The binder covered a patch of β-strands and adjoining loops on its target, a Bacteroidota protein of the glyoxalase/bleomycin resistance protein/dioxygenase superfamily. This surface mixed small hydrophobic side chains with hydroxyl groups and charged residues, and the 93-residue minibinder met it mainly through its second and fourth helices. All structures and outcomes here were computed, and none was measured.

Target sequence: MLQLNHLSLSVPDVAATKAVFEEFFGFTCKTIKGDNVIAVLRGEGNQCVVLTTQKQTEAYPKDFHFGFIVKTQSEVDDTYQKLAQAGFAGEAPRKIRDSYGFYFHIPGNILTEVSCPL

Starting binder, the first lead: MDYKKAAKAIIKSKNRIKALRQFMINHIIHPGEGERPPAEDAITMVKIFRKYGLHKEAKILADLLLAKVEAFGSFQDDDGTYDEEDIERLLNQ

A model of the two together, with the target as the first chain:
């Protein structure tokens, strides 16, 4: 079975985006090199996120996003509160079809989702 | 791209770390369409920096090359594929 296991993102500030992945999403950075030009992050299930400094000011398409799944509504609410306290504004969690969750933007203006199944 | 010429330009730069950082972003991490940074030429830049006593710059570049291999599994150019062992070997020759 094929599994999606890594993601590479070009961002304006590698350190800022790295901090979000480490603080809120359980990633550990094994490597940040080249004077903050590249960071390699490892997460659960040997997942890999690579962050590189963007060559020029540029945004991903507005609808581009990725998401994290947590187990419970309480975990979604806790994550939302922590992100909001850190200055990552977004609409409060709500029911969306078979999920409960919310969206926000990480450094780099990249749309990200946190949700749990209902 | 003439990597020896690029190294000499960075050596002469008023802010060598900033110049090196810009070079790495533009030509190693995000090369232009059709541009593939040759692994051996990038290694030659590291060795030029070492020869000029620019050990901070040499370490920054060497570490970037290794991080690129860790991130993407290999350093690829028109002549082949270089894994972490290949890059480490070239850096230590």
């Amino acid at each position: 079975m094929l599994q999606l296991n890594h993601l590479s993102l070009s961002v304006p500030d590698v350190a800022a985006t790295k901090a979000v992945f480490e603080e809120f999403f359980g990633f550990t950075c094994k490597t940040i090199k080249g004077d903050n030009v590249i960071a390699v992050l490892r997460g659960e299930g040997n997942q890999c996120v690579v962050l590189t400094t963007q060559k020029q000011t540029e945004a991903y398409p507005k609808d581009f996003h990725f998401g994290f799944i947590v187990k419970t509504q309480s975990e979604v609410d806790d994550t939302y509160q922590k992100l909001a306290q850190a200055g990552f504004a977004g609409e409060a969690p709500r029911k969306i079809r078979d999920s409960y969750g919310f969206y926000f933007h990480i450094p780099g203006n990249i749309l990200t989702e946190v949700s749990c199944p209902l | 791209m003439d990597y020896k010429k690029a190294a000499k330009a960075i050596i002469k730069s008023k802010n060598r770390i900033k110049a090196l950082r810009q070079f790495m972003i533009n030509h190693i991490i995000h090369p232009g369409e059709g541009e593939r940074p040759p692994a051996e030429d990038a290694i030659t830049m590291v060795k030029i920096f070492r020869k000029y006593g620019l050990h901070k710059e040499a370490k920054i570049l060497a570490d970037l090359l290794l991080a690129k291999v860790e991130a993407f599994g290999s350093f690829q150019d028109d002549d082949g594929t270089y894994d972490e062992e290949d890059i480490e070997r070239l850096l230590n020759q």

## Mutant 1: Asn26→Arg/His30→Asp

This pair of mutations was predicted to destabilize the complex severely. The binder's His30, in a loop after helix 2, had hydrogen-bonded to target Thr52 and the backbone of Thr53. Asp30 made neither bond, although it stayed against target Lys55. Nearby, Asn26 had bonded to that lysine through its backbone, whereas Arg26 only grazed it, perhaps because like charges repel. Either mutation could have caused the decline.

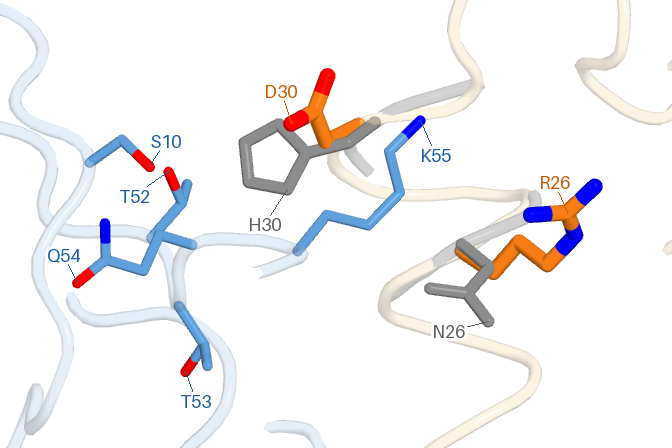
Asn26→Arg/His30→Asp is shown near target Thr52, Thr53 and Lys55, with old side chains gray, new ones orange and target residues blue. Throughout, dashed lines are the polar contacts of just the one model drawn; the text follows the consensus of the predictions, so the two can differ.

## Mutant 2: Arg21→Glu

Predicted binding was greatly reduced. From helix 2, Arg21 had formed a salt bridge with target Asp35 and a hydrogen bond to its backbone. Glutamate still touched target Val37 but brought a negative charge close to the aspartate. Attraction had probably become repulsion, and the binder's His30 also lost its bond to target Thr52.

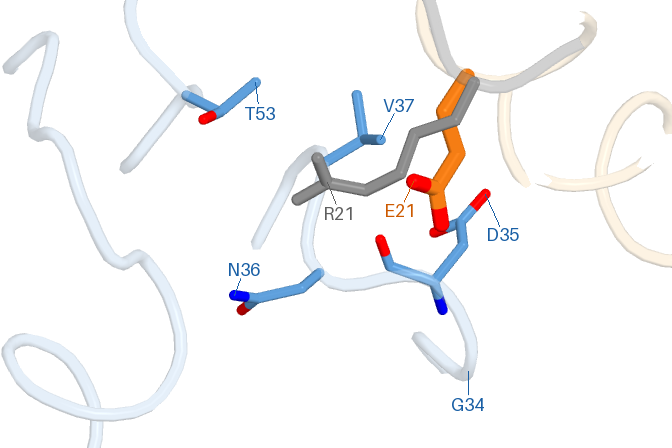
Arg21→Glu is shown with target Gly34, Asp35 and Val37.

## Mutant 3: Arg21→Trp/Ala67→Leu

The mutant ranked far lower than the current lead. No reliable binding arrangement emerged, so the new contacts could not be read. Tryptophan lacked the charge that had paired with target Asp35, and leucine added bulk in helix 4 where alanine had rested against target Lys33 and Ile38. Both were plausible liabilities.

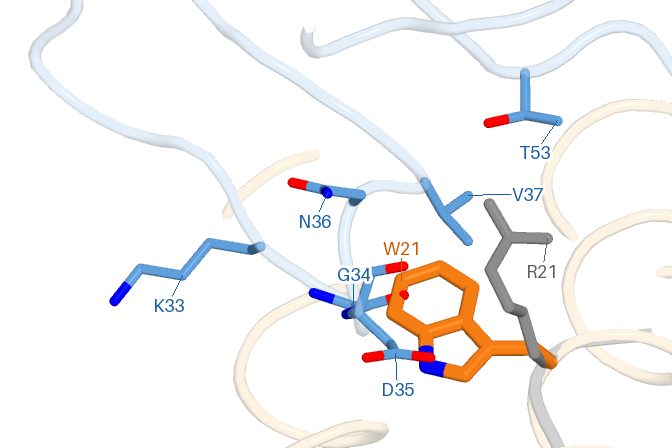
Arg21→Trp is shown near target Gly34, Asp35 and Val37, with the mutant laid onto the earlier design's pose.

## Mutant 4: Ile60→Phe

The modelled interface improved, and this mutant became the current lead. Like isoleucine before it, the phenylalanine in helix 4 lay against target Gly34. Glycine has no side chain, so a flat ring may have covered its exposed backbone better. The binder's Arg21 also gained a hydrogen bond to that backbone, although Leu64 and Ala67 lost contact with target Ile38.

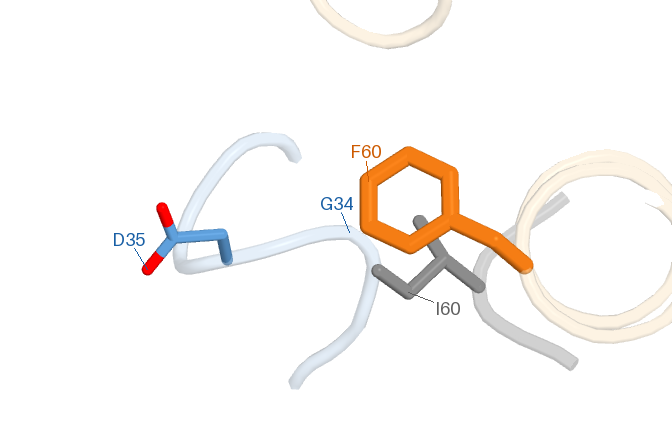
Ile60→Phe is shown with target Gly34 and Asp35.

## Mutant 5: Arg21→Glu

With Phe60 in place, this mutation was predicted to diminish binding sharply. Arg21 had been bonding to the backbone of target Gly34 and Asp35 while pairing with the aspartate's charge. Glutamate could supply none of this, and the complex could no longer be modelled with confidence. The aromatic ring evidently did not compensate.

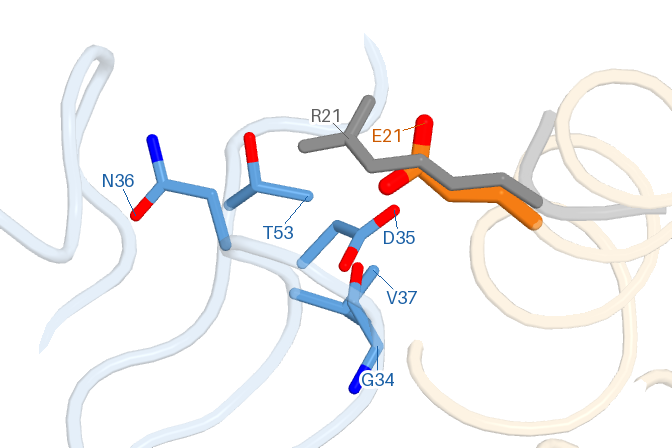
Arg21→Glu is shown beside target Gly34, Asp35 and Val37.

## Mutant 6: Gly32→Asp

This mutation was predicted to stabilize the complex and was carried forward. The binder's loop glycine had scarcely reached target Lys55, whereas aspartate formed a salt bridge with it. Giving the lysine an oppositely charged partner was the likeliest source of the gain. Elsewhere, the binder's Phe60 extended its contact to target Asp35.

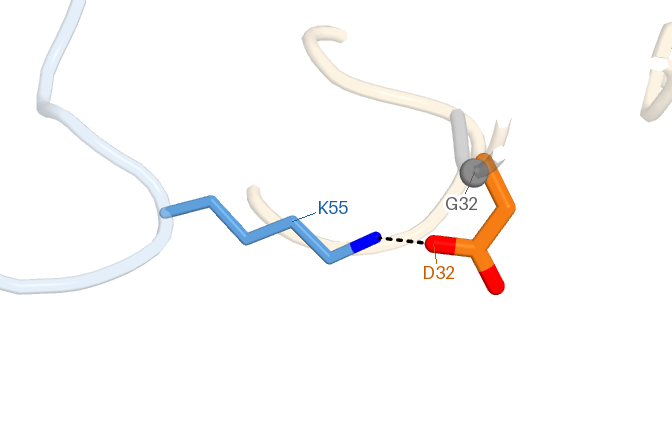
Gly32→Asp is shown with target Lys55.

## Mutant 7: Met24→Glu/Phe72→His

The modelled interface deteriorated markedly. In helix 4, Phe72 had rested on target Val50, while Met24 in helix 2 had only brushed target Gly34. Neither replacement kept a lasting contact, and the binder's Asp63 lost its salt bridge to target Lys33. A polar histidine would be a poorer partner for valine, but its effect could not be separated from the glutamate's.

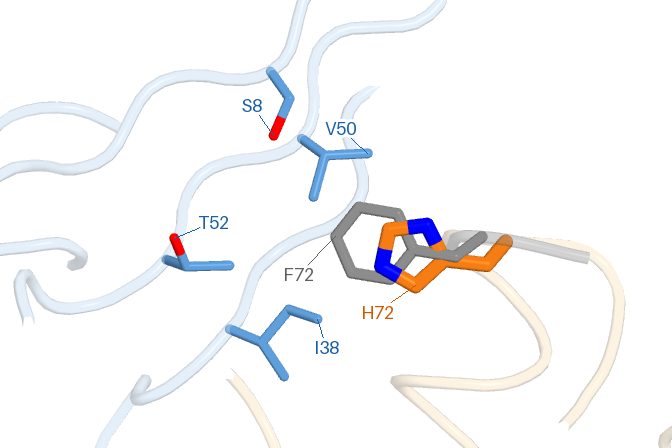
Phe72→His is shown with target Ile38, Val50 and Thr52.

## Mutant 8: Asp78→Tyr

Predicted binding was essentially unchanged, and the current lead stayed. Neither residue at this binder loop position made persistent contact with the target. Even a large chemical change mattered little here, presumably because it lay outside the interface.

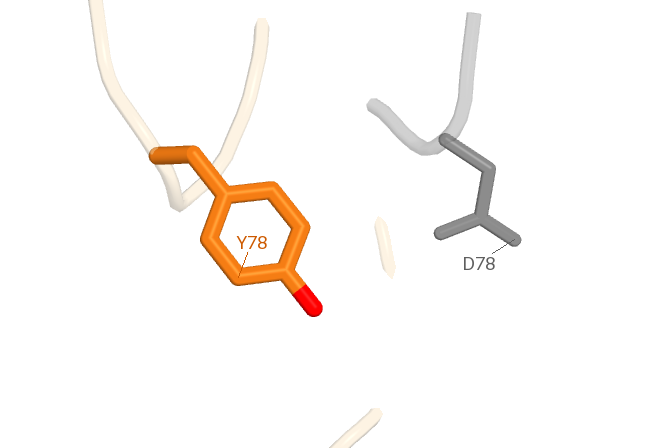
Asp78→Tyr is shown with the old binder laid onto the new pose and no target residue close enough to draw.

## Mutant 9: Lys56→Glu

This mutant ranked about level with the current lead and was not kept. Although position 56 belonged to helix 4, neither lysine nor glutamate engaged the target. The charge reversal was probably tolerated because it had no close partner across the interface.

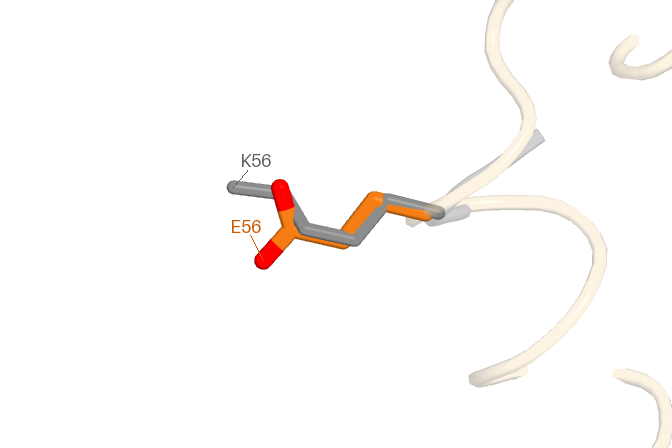
Lys56→Glu is shown with no target residue near enough to draw.

## Mutant 10: Met24→Ala/Asn26→Asp

The modelled interface was neither better nor worse, so the lead was retained. Alanine gave up only methionine's glancing contact with target Gly34. Asp26 preserved asparagine's backbone hydrogen bond and packing with target Lys55, but formed no salt bridge. Unless the two effects cancelled, neither original side chain was essential.

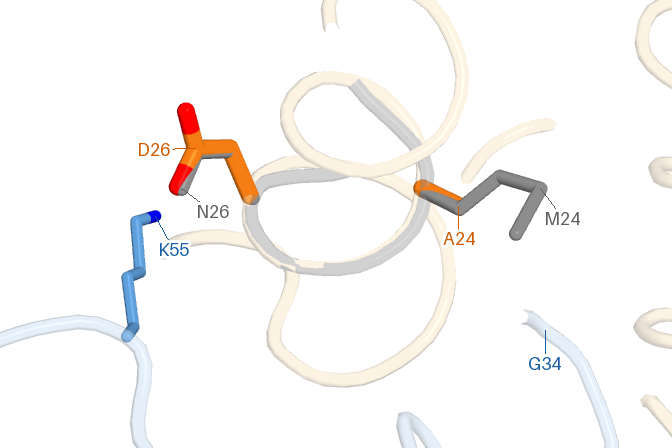
Met24→Ala/Asn26→Asp is shown with target Gly34 and Lys55.

## Mutant 11: Asp32→His/Ala71→Lys

Together, these mutations were predicted to diminish binding drastically. The model gave no trustworthy placement of the binder. Histidine removed the negative charge that had paired with target Lys55, while lysine put a long, charged chain where Ala71 of helix 4 had fitted against target Val50. Either could explain the result.

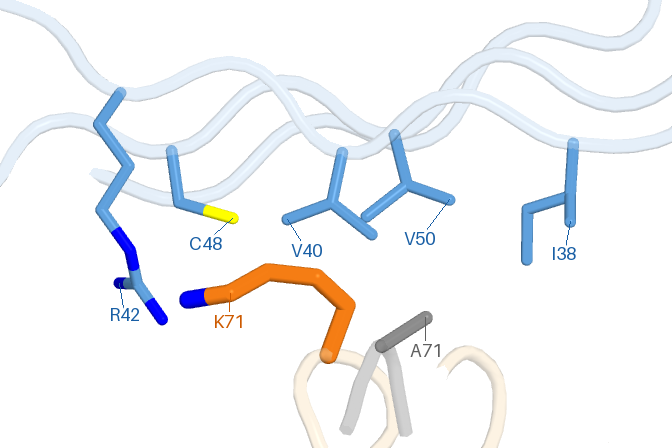
Ala71→Lys is shown with target Ile38, Val40, Arg42 and Val50.

## Mutant 12: Gln76→Glu

Predicted binding held steady, and the mutation was not adopted. This position in the binder's first strand had no regular contact with the target before or after, so the added charge apparently found nothing to pair with.

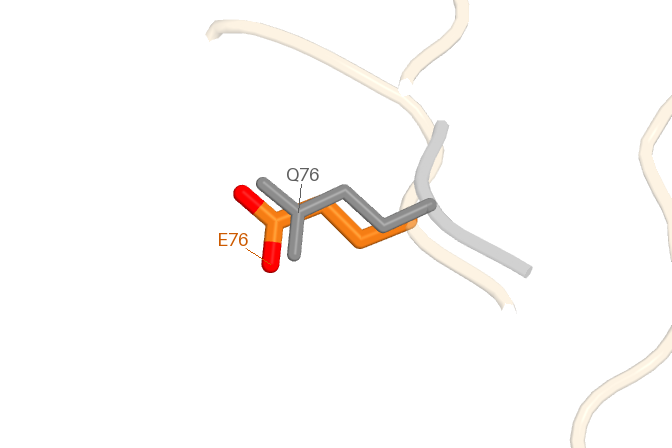
Gln76→Glu is shown with no target residue within drawing range.

## Mutant 13: Ile29→Asp

The complex was predicted to be strongly destabilized. Ile29 in helix 2 had packed against target Val37 and Thr52, but aspartate left the valine and hardly touched the threonine. The binder's neighboring His30 also lost its hydrogen bond to Thr52. A short, charged side chain probably suited this hydrophobic spot poorly and unsettled the polar contacts beside it.

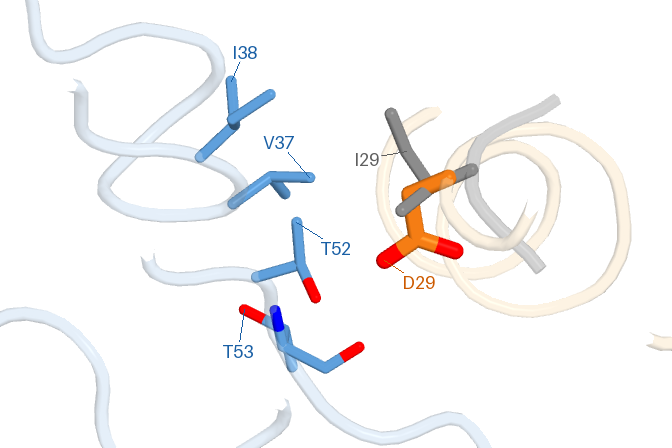
Ile29→Asp is shown with target Val37, Ile38 and Thr52.

## Mutant 14: Phe60→Val

The mutant ranked lower than the current lead. Valine still touched target Gly34 but no longer reached Asp35, and the binder's Arg21 lost its bond to the Gly34 backbone. Phenylalanine had now outranked both isoleucine and valine, suggesting that a broad ring fitted this target loop better than a branched aliphatic chain.

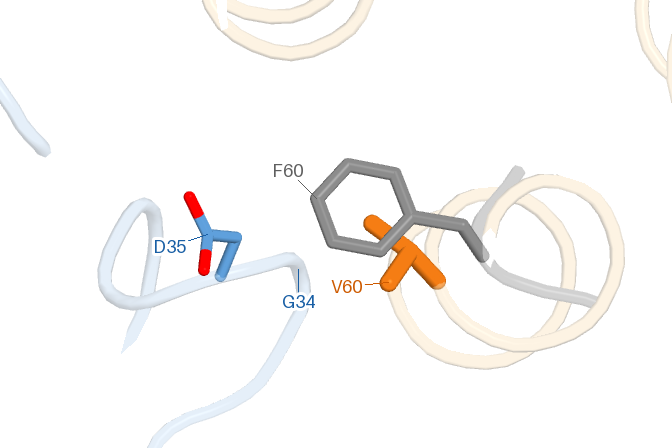
Phe60→Val is shown with target Gly34 and Asp35.

## Mutant 15: Pro37→Val/Lys68→Tyr

The pair was predicted to boost binding, and both mutations entered the current lead. Position 37, in a binder loop, made no sustained target contact as either residue. In helix 4, Tyr68 only skimmed target Ile38, as lysine had. The binder's His30 gained a hydrogen bond to target Ser10, while Asn26 lost its backbone bond to target Lys55. The mutated residues' own contacts did not explain the gain, and neither could be credited alone.

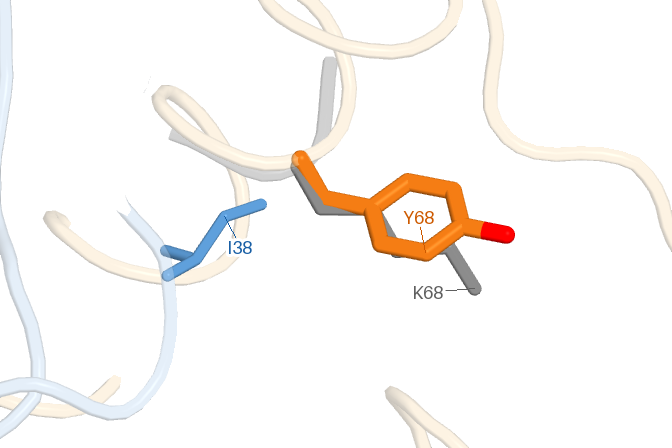
Lys68→Tyr is shown with target Ile38.

## Mutant 16: Asp63→Ser

Predicted binding fell steeply. Asp63 in helix 4 had packed against target Lys33 and formed a salt bridge with it, whereas the shorter, neutral serine made only marginal contact. The binder's Ile25 and Ile29 also slipped off target Val37. The charge pair may therefore have helped to position the wider interface.

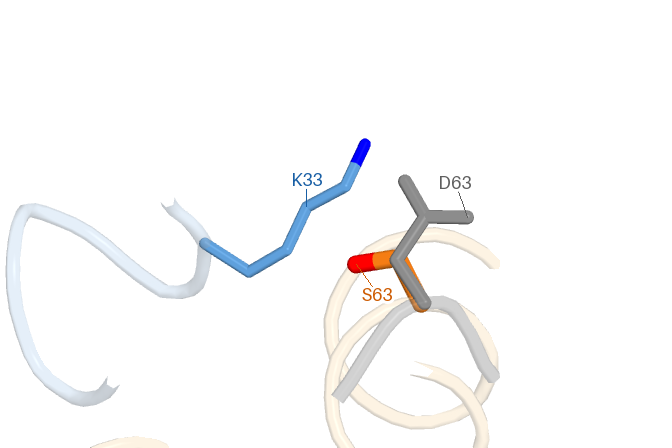
Asp63→Ser is shown with target Lys33.

## The resulting design

Mutant 15 was the best overall, carrying Gly32→Asp/Pro37→Val/Ile60→Phe/Lys68→Tyr. It ranked far higher than the starting binder, and its interface was predicted with confidence.

Final sequence: MDYKKAAKAIIKSKNRIKALRQFMINHIIHPDEGERVPAEDAITMVKIFRKYGLHKEAKFLADLLLAYVEAFGSFQDDDGTYDEEDIERLLNQ

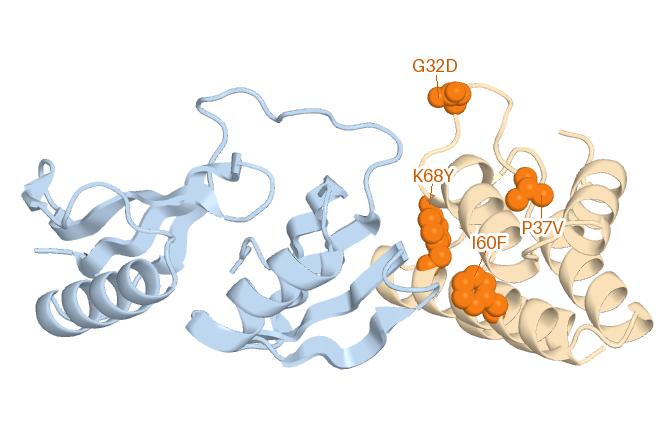
The final complex is shown with the target pale blue, the binder pale orange and side chains that differ from the start as orange spheres.

The predictions favored acidic side chains at binder positions 32 and 63, opposite target Lys55 and Lys33. They also favored arginine at 21, which in the final model bonded to the backbone of target Gly34 and Asp35, though without its earlier salt bridge. An aromatic ring at 60 suited the same target loop, and a hydrophobic side chain at 29 suited target Val37 and Thr52.

Evidence from paired mutations was less direct. It supported keeping the binder's His30 for hydrogen bonds to target Ser10, Thr52 and Thr53, small residues at 67 and 71, and Phe72 against target Val50. The binder's Ile25, Leu64 and Glu70 also contacted the target but were never varied, while the changes tried at 56, 76 and 78 made little difference.

The changes the predictions most clearly disfavored were a negative charge at binder position 21 or 29, loss of the acid at 63, and replacement of the ring at 60 with a smaller branched side chain.